# Lecture Notes: Redesigning a Nanobody Against RaiA

The target is the bacterial ribosome-associated translation inhibitor RaiA.

Target sequence: MKLTITSRHFKAGEELESLVREALEHVRSFHDGVIGADVVLERANNACSAEFVLKLNGKTLVAKETAEDFFKAIHGAREALVRQIRKLKTKEQRWER

Starting nanobody, numbered sequentially from its first residue: QVQLVESGGGLVQAGGSLRLSCAASRRTSGISAMAWFRQAPGKEREFVAKILWFAGSTTYGDSVKGRFTISRDKGKNTVYLQMDSLKPEDTAVYYCAATEWLSLSVPPESFEYWGQGTQVTVSS

Folding the sequences together gives this model.
Amino acid sequence: MKLTITSRHFKAGEELESLVREALEHVRSFHDGVIGADVVLERANNACSAEFVLKLNGKTLVAKETAEDFFKAIHGAREALVRQIRKLKTKEQRWER
Amino acid sequence: QVQLVESGGGLVQAGGSLRLSCAASRRTSGISAMAWFRQAPGKEREFVAKILWFAGSTTYGDSVKGRFTISRDKGKNTVYLQMDSLKPEDTAVYYCAATEWLSLSVPPESFEYWGQGTQVTVSS
Repeated sequence: MKLTITSRHFKAGEELESLVREALEHVRSFHDGVIGADVVLERANNACSAEFVLKLNGKTLVAKETAEDFFKAIHGAREALVRQIRKLKTKEQRWER
Repeated sequence: QVQLVESGGGLVQAGGSLRLSCAASRRTSGISAMAWFRQAPGKEREFVAKILWFAGSTTYGDSVKGRFTISRDKGKNTVYLQMDSLKPEDTAVYYCAATEWLSLSVPPESFEYWGQGTQVTVSS
């Protein structure tokens, strides 16, 4: 899986990047069609945001969460992507028949 | 409702090795990390090692770094602790733990699910 992590207004450490990778591998476990992701981590206005742009064949799924720290923002974005993937798989199963 | 069952404990001479296993129930798809803790009589529960479940990144306590290796087999829903160069000070009940949260924290309060523990005794 091709992964790009961009950090704005701070420098992400190796441990924070490991959590982003864990979140994405978790999301990928729900759909084999995931080919990559662009992730933007941003600290502004005393808040932390994580935006995940997940790339599948012919589709893009986006989740952006803002929270008091990056752990919560990344966790929320992961949960939003999992919900979107589950909905997408339900539609795919219907169309495959 | 993750259930954790440890195995592989026992009696071993100093300098020896043991491999612990912890099998999780089939609902590991929500787990973000698994860990080993240990507790000797009269002491607080001590962090031993943690592994991020999907990415496989590992973290070790200072007292075991270089001697213990945590690993996992996602297909078997199992985490392992390979313990080499064992010392009498490693004698403890070893506990498997798991969490659904994405966190860098290692204190016991960060883990929601616990096994019953397996005894490891290292004789001199």

All structures and binding effects described here are computed estimates, not measurements, and only experiments could confirm them.

## 1. S57I

The first candidate carried one replacement, S57I, in the second binding loop (CDR2). It ranked better than the starting design and became the working design. Ser57 had sat near the target's Ser18 with little contact. Ile57 packed against Ser18 and Arg21, while the binder's Leu102 lost its contact with the target's Ala23. A likely reason for the gain is size: the larger, nonpolar side chain covered target surface that serine could not reach.

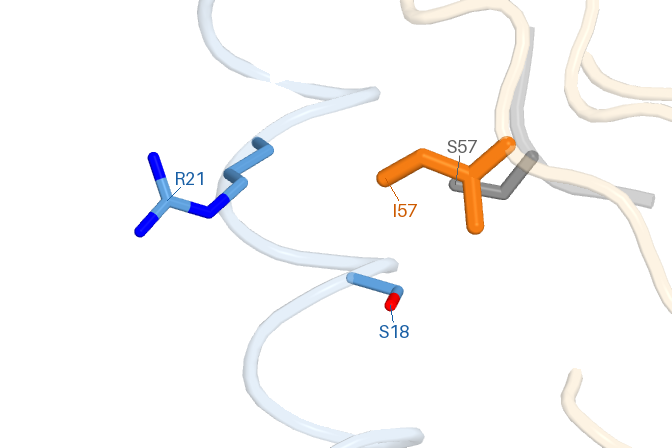
Close-up of S57I, with the old side chain in gray, the new one in orange, and the target's Ser18 and Arg21 in blue. In every panel, a dashed line is a polar contact in that particular model; the text goes by what most predictions agree on, which may be fewer bonds.

## 2. L102F

The next replacement, L102F, fell in the third binding loop (CDR3). The candidate ranked worse, so the working design kept its leucine. Leu102 had packed against the target's Leu19, Glu22, Ile74, His75 and Arg78. Phe102 held most of these, giving up Glu22 and picking up Ala23. Such an even exchange does not explain the predicted loss.

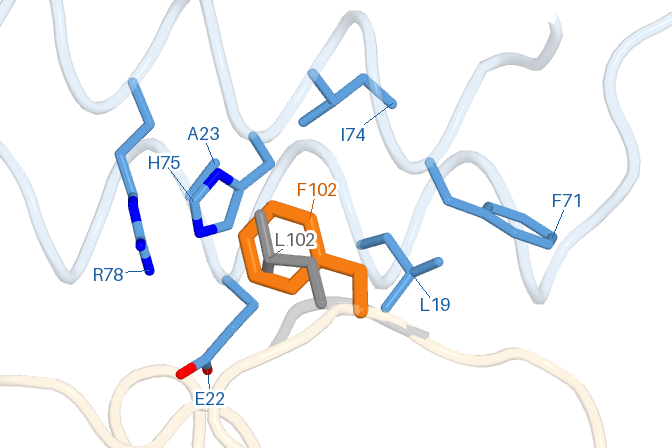
Close-up of L102F beside the target's Leu19, Glu22, Ala23, Phe71, Ile74, His75 and Arg78.

## 3. W101M/L104G

Two CDR3 replacements were made together, W101M/L104G. The pair was predicted to improve binding and was carried forward. On paper it gave up a good deal: Trp101 had packed against the target's His75, and Met101 made no lasting contact. Leu104 had packed against Glu15, Leu19 and Phe71, whereas Gly104 offered only a backbone hydrogen bond to Glu15. The contacts do not account for the gain, and it cannot be divided between the two replacements.

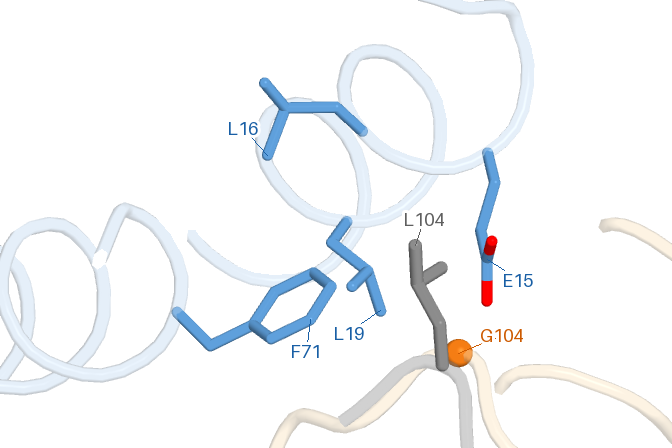
Close-up of L104G beside the target's Glu15, Leu16, Leu19 and Phe71.

## 4. F54T

This candidate tested F54T, in CDR2. Its predicted affinity was far lower, and the replacement was dropped. In the working design, the ring of Phe54 packed against the target's Glu22, Glu25, His26 and Ser29, and its backbone hydrogen-bonded to Glu22. With threonine, the model gave no reliable placement for the residue. Threonine is smaller and more polar, so it probably could not replace the surface that the ring had covered.

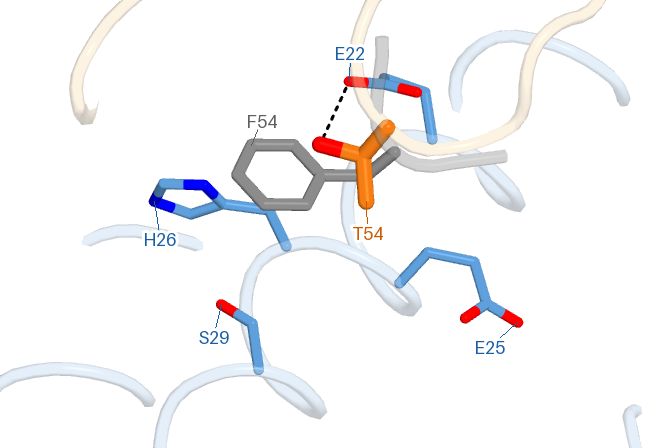
Close-up of F54T beside the target's Glu22, Glu25, His26 and Ser29.

## 5. L102F/G104I

L102F returned, now paired with G104I in the same loop. The candidate ranked far worse, and the working design stood. Ile104 did regain packing against the target's Glu15, Leu19 and Phe71, in place of glycine's backbone hydrogen bond to Glu15. Phe102 again exchanged Glu22 for Ala23. Elsewhere, the binder's Ser32 lost a hydrogen bond to Arg78, and its Leu52 lost packing on Leu19. Those losses may have contributed, but the pair does not show which replacement was responsible.

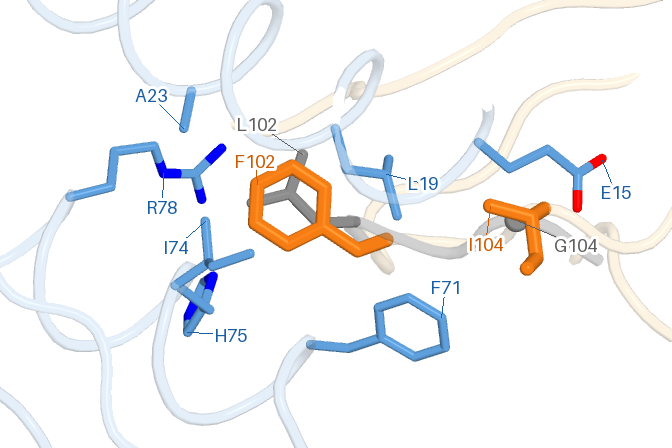
Close-up of L102F/G104I beside the target's Glu15, Leu19, Ala23, Phe71, Ile74, His75 and Arg78.

## 6. F54I

Position 54 was tried again, this time with F54I. The result was another large predicted loss, and Phe54 stayed. Once more the replacement had no dependable modelled position, so the phenylalanine's contacts with Glu22, Glu25, His26 and Ser29 could not be counted on. Isoleucine is nonpolar, as phenylalanine is, but it has no aromatic ring. Taken with the threonine result, this suggests that greasiness alone does not satisfy this site.

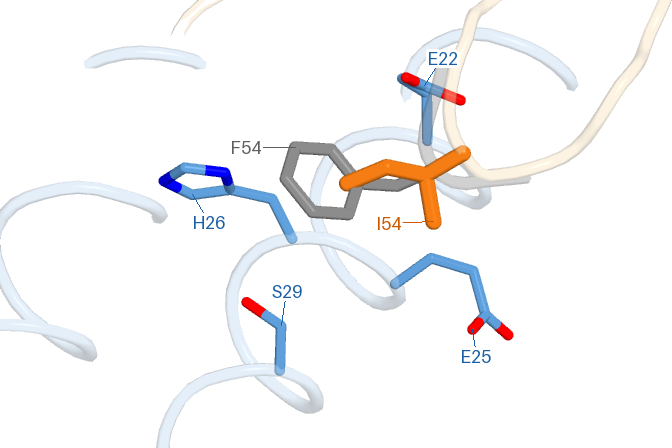
Close-up of F54I beside the target's Glu22, Glu25, His26 and Ser29.

## 7. L102F/P107S

Here L102F was combined with P107S, farther along CDR3. The candidate ranked better and became the working design. Phe102 kept leucine's contacts with the target's Leu19, Glu22, Ile74 and His75 and added Ala23 and Phe71, a broader reach that may have helped. Neither Pro107 nor Ser107 held a lasting target contact, and Ser32 lost its hydrogen bond to Arg78. L102F had ranked worse alone in an earlier background, so the gain may depend on P107S, on the intervening changes, or on both.

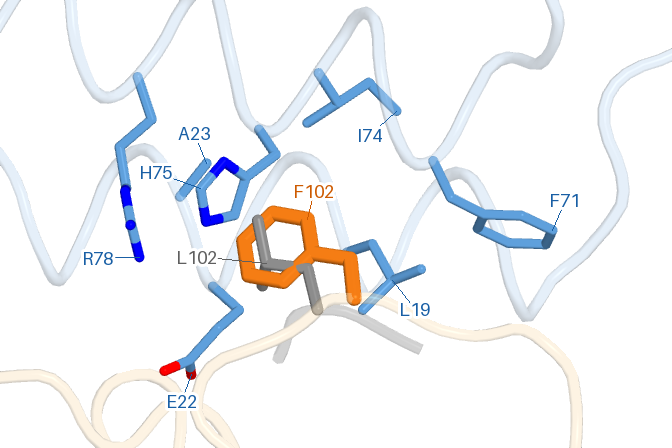
Close-up of L102F beside the target's Leu19, Glu22, Ala23, Phe71, Ile74, His75 and Arg78.

## 8. G104E

A single CDR3 replacement, G104E, came next. It was predicted to impair binding severely and was not kept. Gly104 had made only slight contact with the target's Glu15 and Phe71. Glu104 packed against both, and the binder's Phe102 gained contact with Arg78. The extra contact came at a price, however: it set one negative charge close to another, at Glu15. That repulsion is the probable reason for the loss.

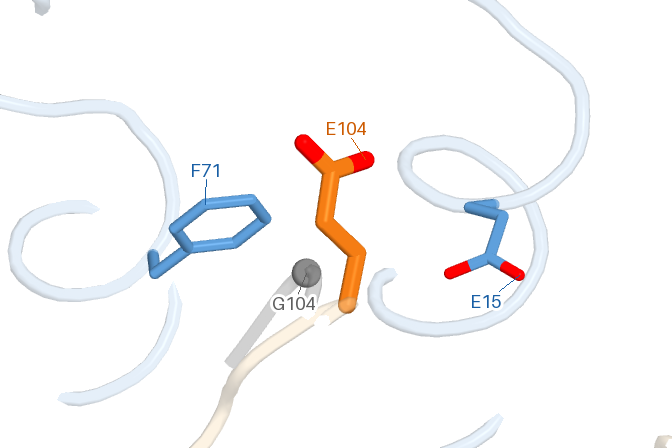
Close-up of G104E beside the target's Glu15 and Phe71.

## 9. S32W/F54L/I57L

Three replacements were made at once: S32W in the first binding loop (CDR1), and F54L and I57L in CDR2. The candidate ranked far worse, leaving the working design unchanged. None of the three new side chains could be placed with confidence. At stake were Phe54's contacts with the target's Glu22, Glu25, His26 and Ser29, and Ile57's packing on Ser18 and Arg21; Ser32 had only grazed Glu22. Loss of the ring at position 54 would fit the earlier results, but this trial does not isolate it.

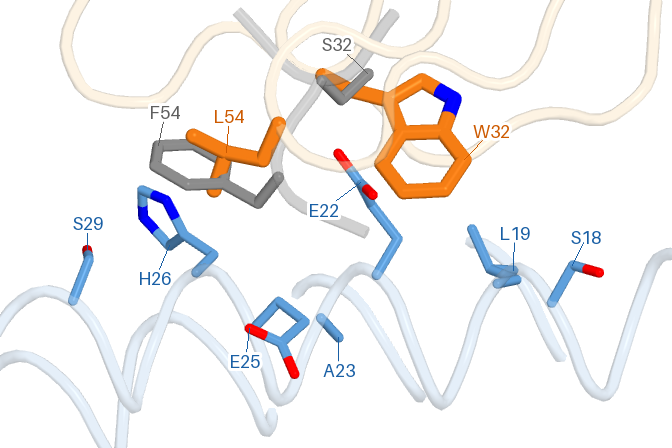
Close-up of S32W and F54L beside the target's Ser18, Leu19, Glu22, Ala23, Glu25, His26 and Ser29.

## 10. M101H

M101H changed a CDR3 residue at the margin of the interface. Predicted affinity was essentially unchanged, and the working design kept Met101. The methionine had made only slight contact with the target's His75, and the new histidine made none that lasted. With so little resting on this side chain, a neutral result is unsurprising.

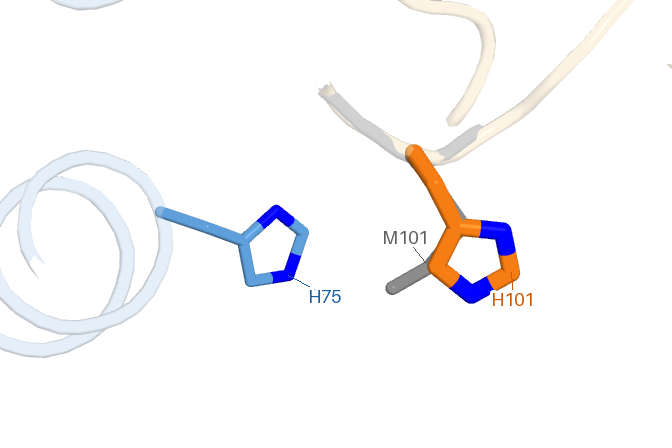
Close-up of M101H beside the target's His75.

## 11. L52M/F102L

This candidate joined L52M in CDR2 to F102L in CDR3, the latter restoring an earlier residue. It showed a large predicted loss and was set aside. Met52 matched Leu52 contact for contact, on the target's Ser18, Leu19 and Glu22. Leu102 kept Leu19, Glu22, Ile74 and His75 but lost Ala23 and Phe71, while Ser32 regained its hydrogen bond to Arg78. The smaller reach of leucine may have mattered, though the two replacements were not tested apart.

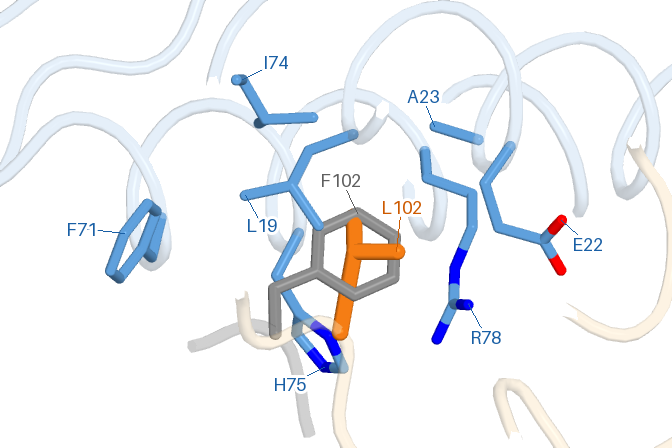
Close-up of F102L beside the target's Leu19, Glu22, Ala23, Phe71, Ile74, His75 and Arg78.

## 12. S32E/F102A/S103G

The replacements here were S32E in CDR1 with F102A and S103G in CDR3. Predicted affinity was much lower, and none of them was kept. All three positions lost a trustworthy placement in the model. Phe102 had been the broadest contact of its loop, packing against the target's Leu19, Glu22, Ala23, Phe71, Ile74 and His75. Alanine is far too small to fill that space, which is a plausible cause, but the other two changes may have added to the damage.

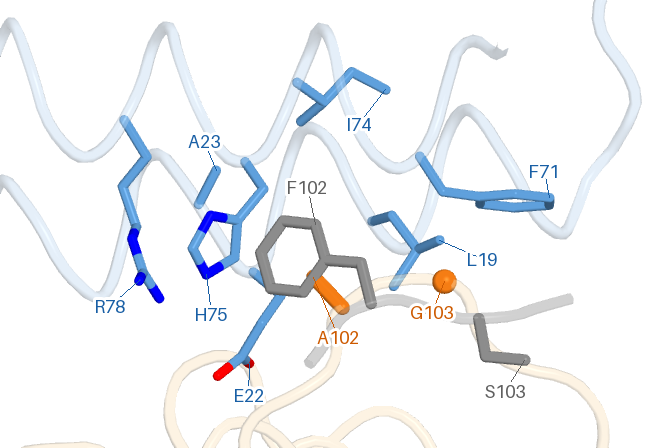
Close-up of F102A/S103G, laid onto the earlier design's pose, beside the target's Leu19, Glu22, Ala23, Phe71, Ile74, His75 and Arg78.

## 13. K50R/F54L

Two CDR2 replacements were paired, K50R/F54L. The candidate ranked far worse, and the working design remained as it was. Lys50 had formed a salt bridge with the target's Glu15, and Phe54 had covered Glu22, Glu25, His26 and Ser29. Neither new side chain settled into a reliable position. Arginine keeps the positive charge, so charge alone does not explain the loss; the missing aromatic ring is a likelier contributor, though not an isolated one.

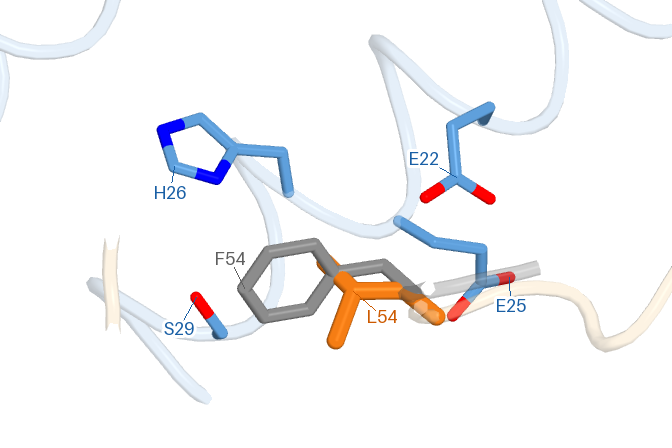
Close-up of F54L beside the target's Glu22, Glu25, His26 and Ser29.

## 14. T28I

T28I lay in CDR1, away from the target. It brought a predicted gain and entered the working design. Neither Thr28 nor Ile28 held a steady contact with the target, so the modelled interface offers no direct explanation. An effect within the nanobody itself is possible, but nothing in the contacts demonstrates one.

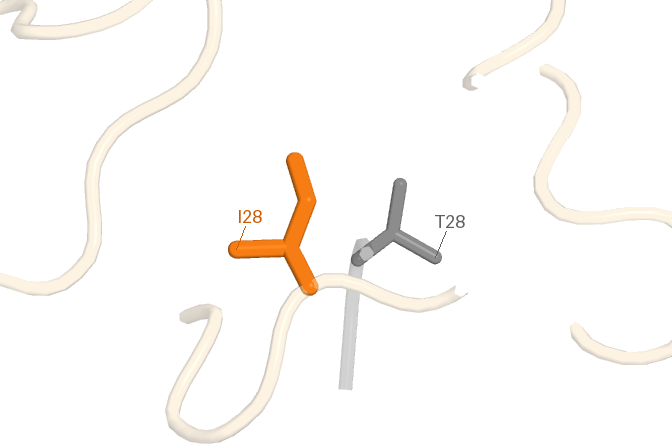
Close-up of T28I, where no target residue is close enough to be drawn.

## 15. S32T

The single replacement S32T, also in CDR1, added one methyl group. The candidate ranked worse, and Ser32 was retained. Serine had lightly touched the target's Glu22; threonine lightly touched both Glu22 and Arg78. The binder's Phe102 gained packing on Arg78, but the backbone of its Glu100 lost a hydrogen bond to His75. That lost bond may have outweighed the small gains.

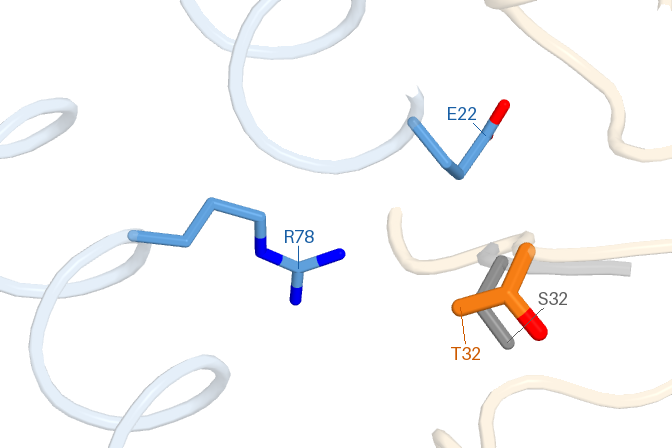
Close-up of S32T beside the target's Glu22 and Arg78.

## 16. G30L/I31V/S103N

This candidate combined G30L and I31V in CDR1 with S103N in CDR3. It was predicted to impair binding, so all three were rejected. Leu30 and Val31 lost the light contacts their predecessors had made around the target's His26 and Arg78, and Asn103 touched only Phe71. Met101 gained packing on His75, and Phe102 gained Glu15 but lost Ala23 and Phe71. Glu100's backbone hydrogen bond to His75 also disappeared. The losses fit the lower rank, without showing which replacement caused them.

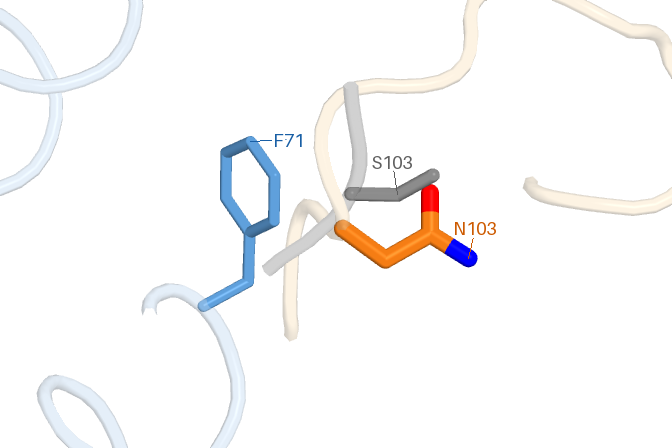
Close-up of S103N beside the target's Phe71.

## 17. S32T/F54Y/G104I

S32T reappeared, joined by F54Y in CDR2 and G104I in CDR3. The trio ranked better and became the working design. Tyr54 preserved every listed contact of Phe54, including the backbone hydrogen bond to the target's Glu22. Ile104 turned glycine's slight contact with Glu15 and Phe71 into real packing. Gly30's backbone gained a hydrogen bond to Arg78, and Phe102 gained packing there, while Glu100's bond to His75 was lost. Since S32T alone had ranked worse, the gain probably rested on its partners or on the combination; the added nonpolar surface of Ile104 is one candidate cause.

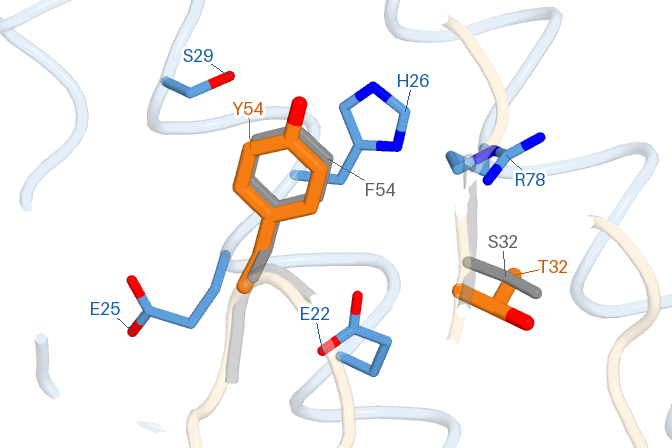
Close-up of S32T and F54Y beside the target's Glu22, Glu25, His26, Ser29 and Arg78.

## 18. G56D

G56D placed an acidic residue in CDR2. The candidate ranked about level with the working design, which was left unchanged. Gly56 had only brushed the target's Glu22, and Asp56 made no steady contact at all. Although both residues are acidic, the aspartate was apparently not held close enough to Glu22 for repulsion to matter much.

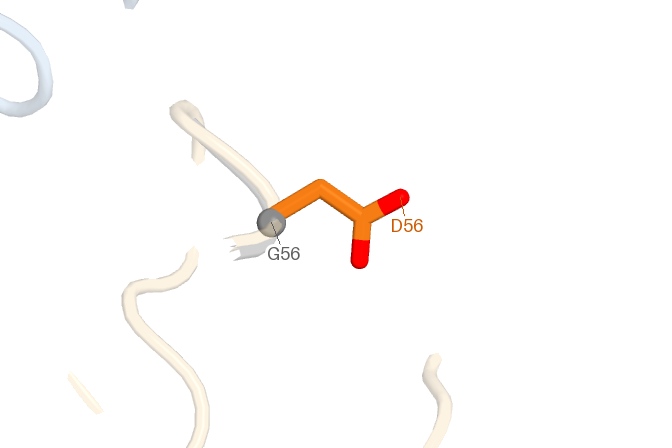
Close-up of G56D, where no target residue is close enough to be drawn.

## 19. I31L/S103D/I104L

The last candidate combined I31L in CDR1 with S103D and I104L in CDR3. It suffered a large predicted loss and was discarded. Leu104 kept packing on the target's Glu15 and Phe71 and added Leu19, while Asp103 packed on Phe71. Leu31 lost a light contact with Arg78, which also lost Gly30's backbone hydrogen bond and Phe102's packing. Weaker engagement of Arg78 may have contributed, but the three replacements cannot be separated.

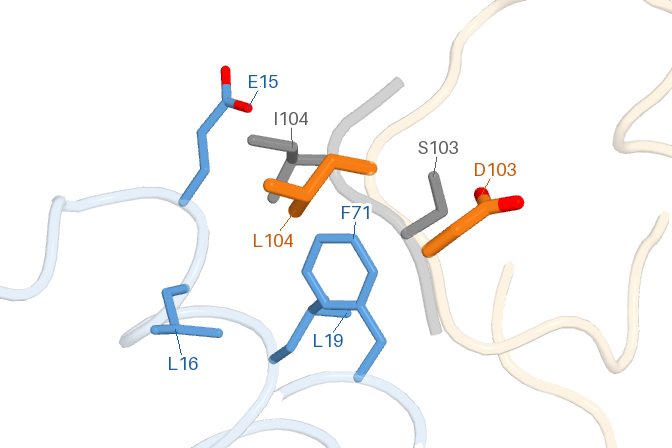
Close-up of S103D/I104L beside the target's Glu15, Leu16, Leu19 and Phe71.

## The Final Design

The best design overall was the candidate from trial 17, which ranked far better than the starting nanobody. It combined T28I, S32T, F54Y, S57I, W101M, L102F, L104I and P107S.

Final nanobody sequence: QVQLVESGGGLVQAGGSLRLSCAASRRISGITAMAWFRQAPGKEREFVAKILWYAGITTYGDSVKGRFTISRDKGKNTVYLQMDSLKPEDTAVYYCAATEMFSISVSPESFEYWGQGTQVTVSS

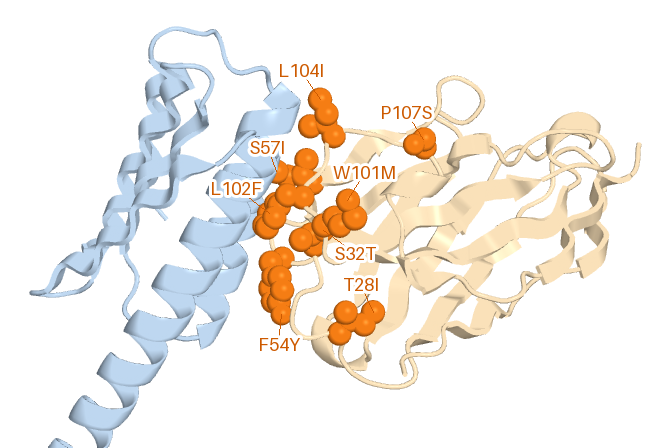
The whole final complex, with the target in pale blue, the binder in pale orange, and the side chains that differ from the start as orange spheres.

## What This Target Wants From a Binder

The predictions favor an aromatic side chain at position 54, over the target's Glu22, Glu25, His26 and Ser29. Phenylalanine and tyrosine both served, threonine and isoleucine failed on their own, and leucine failed in two combinations. Around it, the backbones of Trp53, residue 54 and Ala55 hydrogen-bonded to Glu22, while Leu52 packed on Ser18, Leu19 and Glu22. Position 57 favored isoleucine over serine, beside Ser18 and Arg21.

In CDR3, position 102 called for a large nonpolar side chain over Leu19, Ala23, Phe71, Ile74 and His75. Phenylalanine was favored only in the later backgrounds, so its value appears to depend on its surroundings. Position 104, near Glu15 and Phe71, accepted glycine and later isoleucine within winning combinations, although isoleucine had also been part of a losing one. Glutamate there was strongly disfavored, and the nearby Glu15 argues against placing acidic side chains beside it. Lys50, which paired with Glu15, is best left alone, since its only replacement came in a failed pair.

Positions 56 and 101 looked tolerant. Changes at 103 appeared only in losing combinations, so keeping serine is the cautious choice. Position 32 remains uncertain: threonine ranked worse alone yet belongs to the best design. Finally, T28I shows that a predicted gain can arise without any visible contact, and such gains deserve particular caution until tested.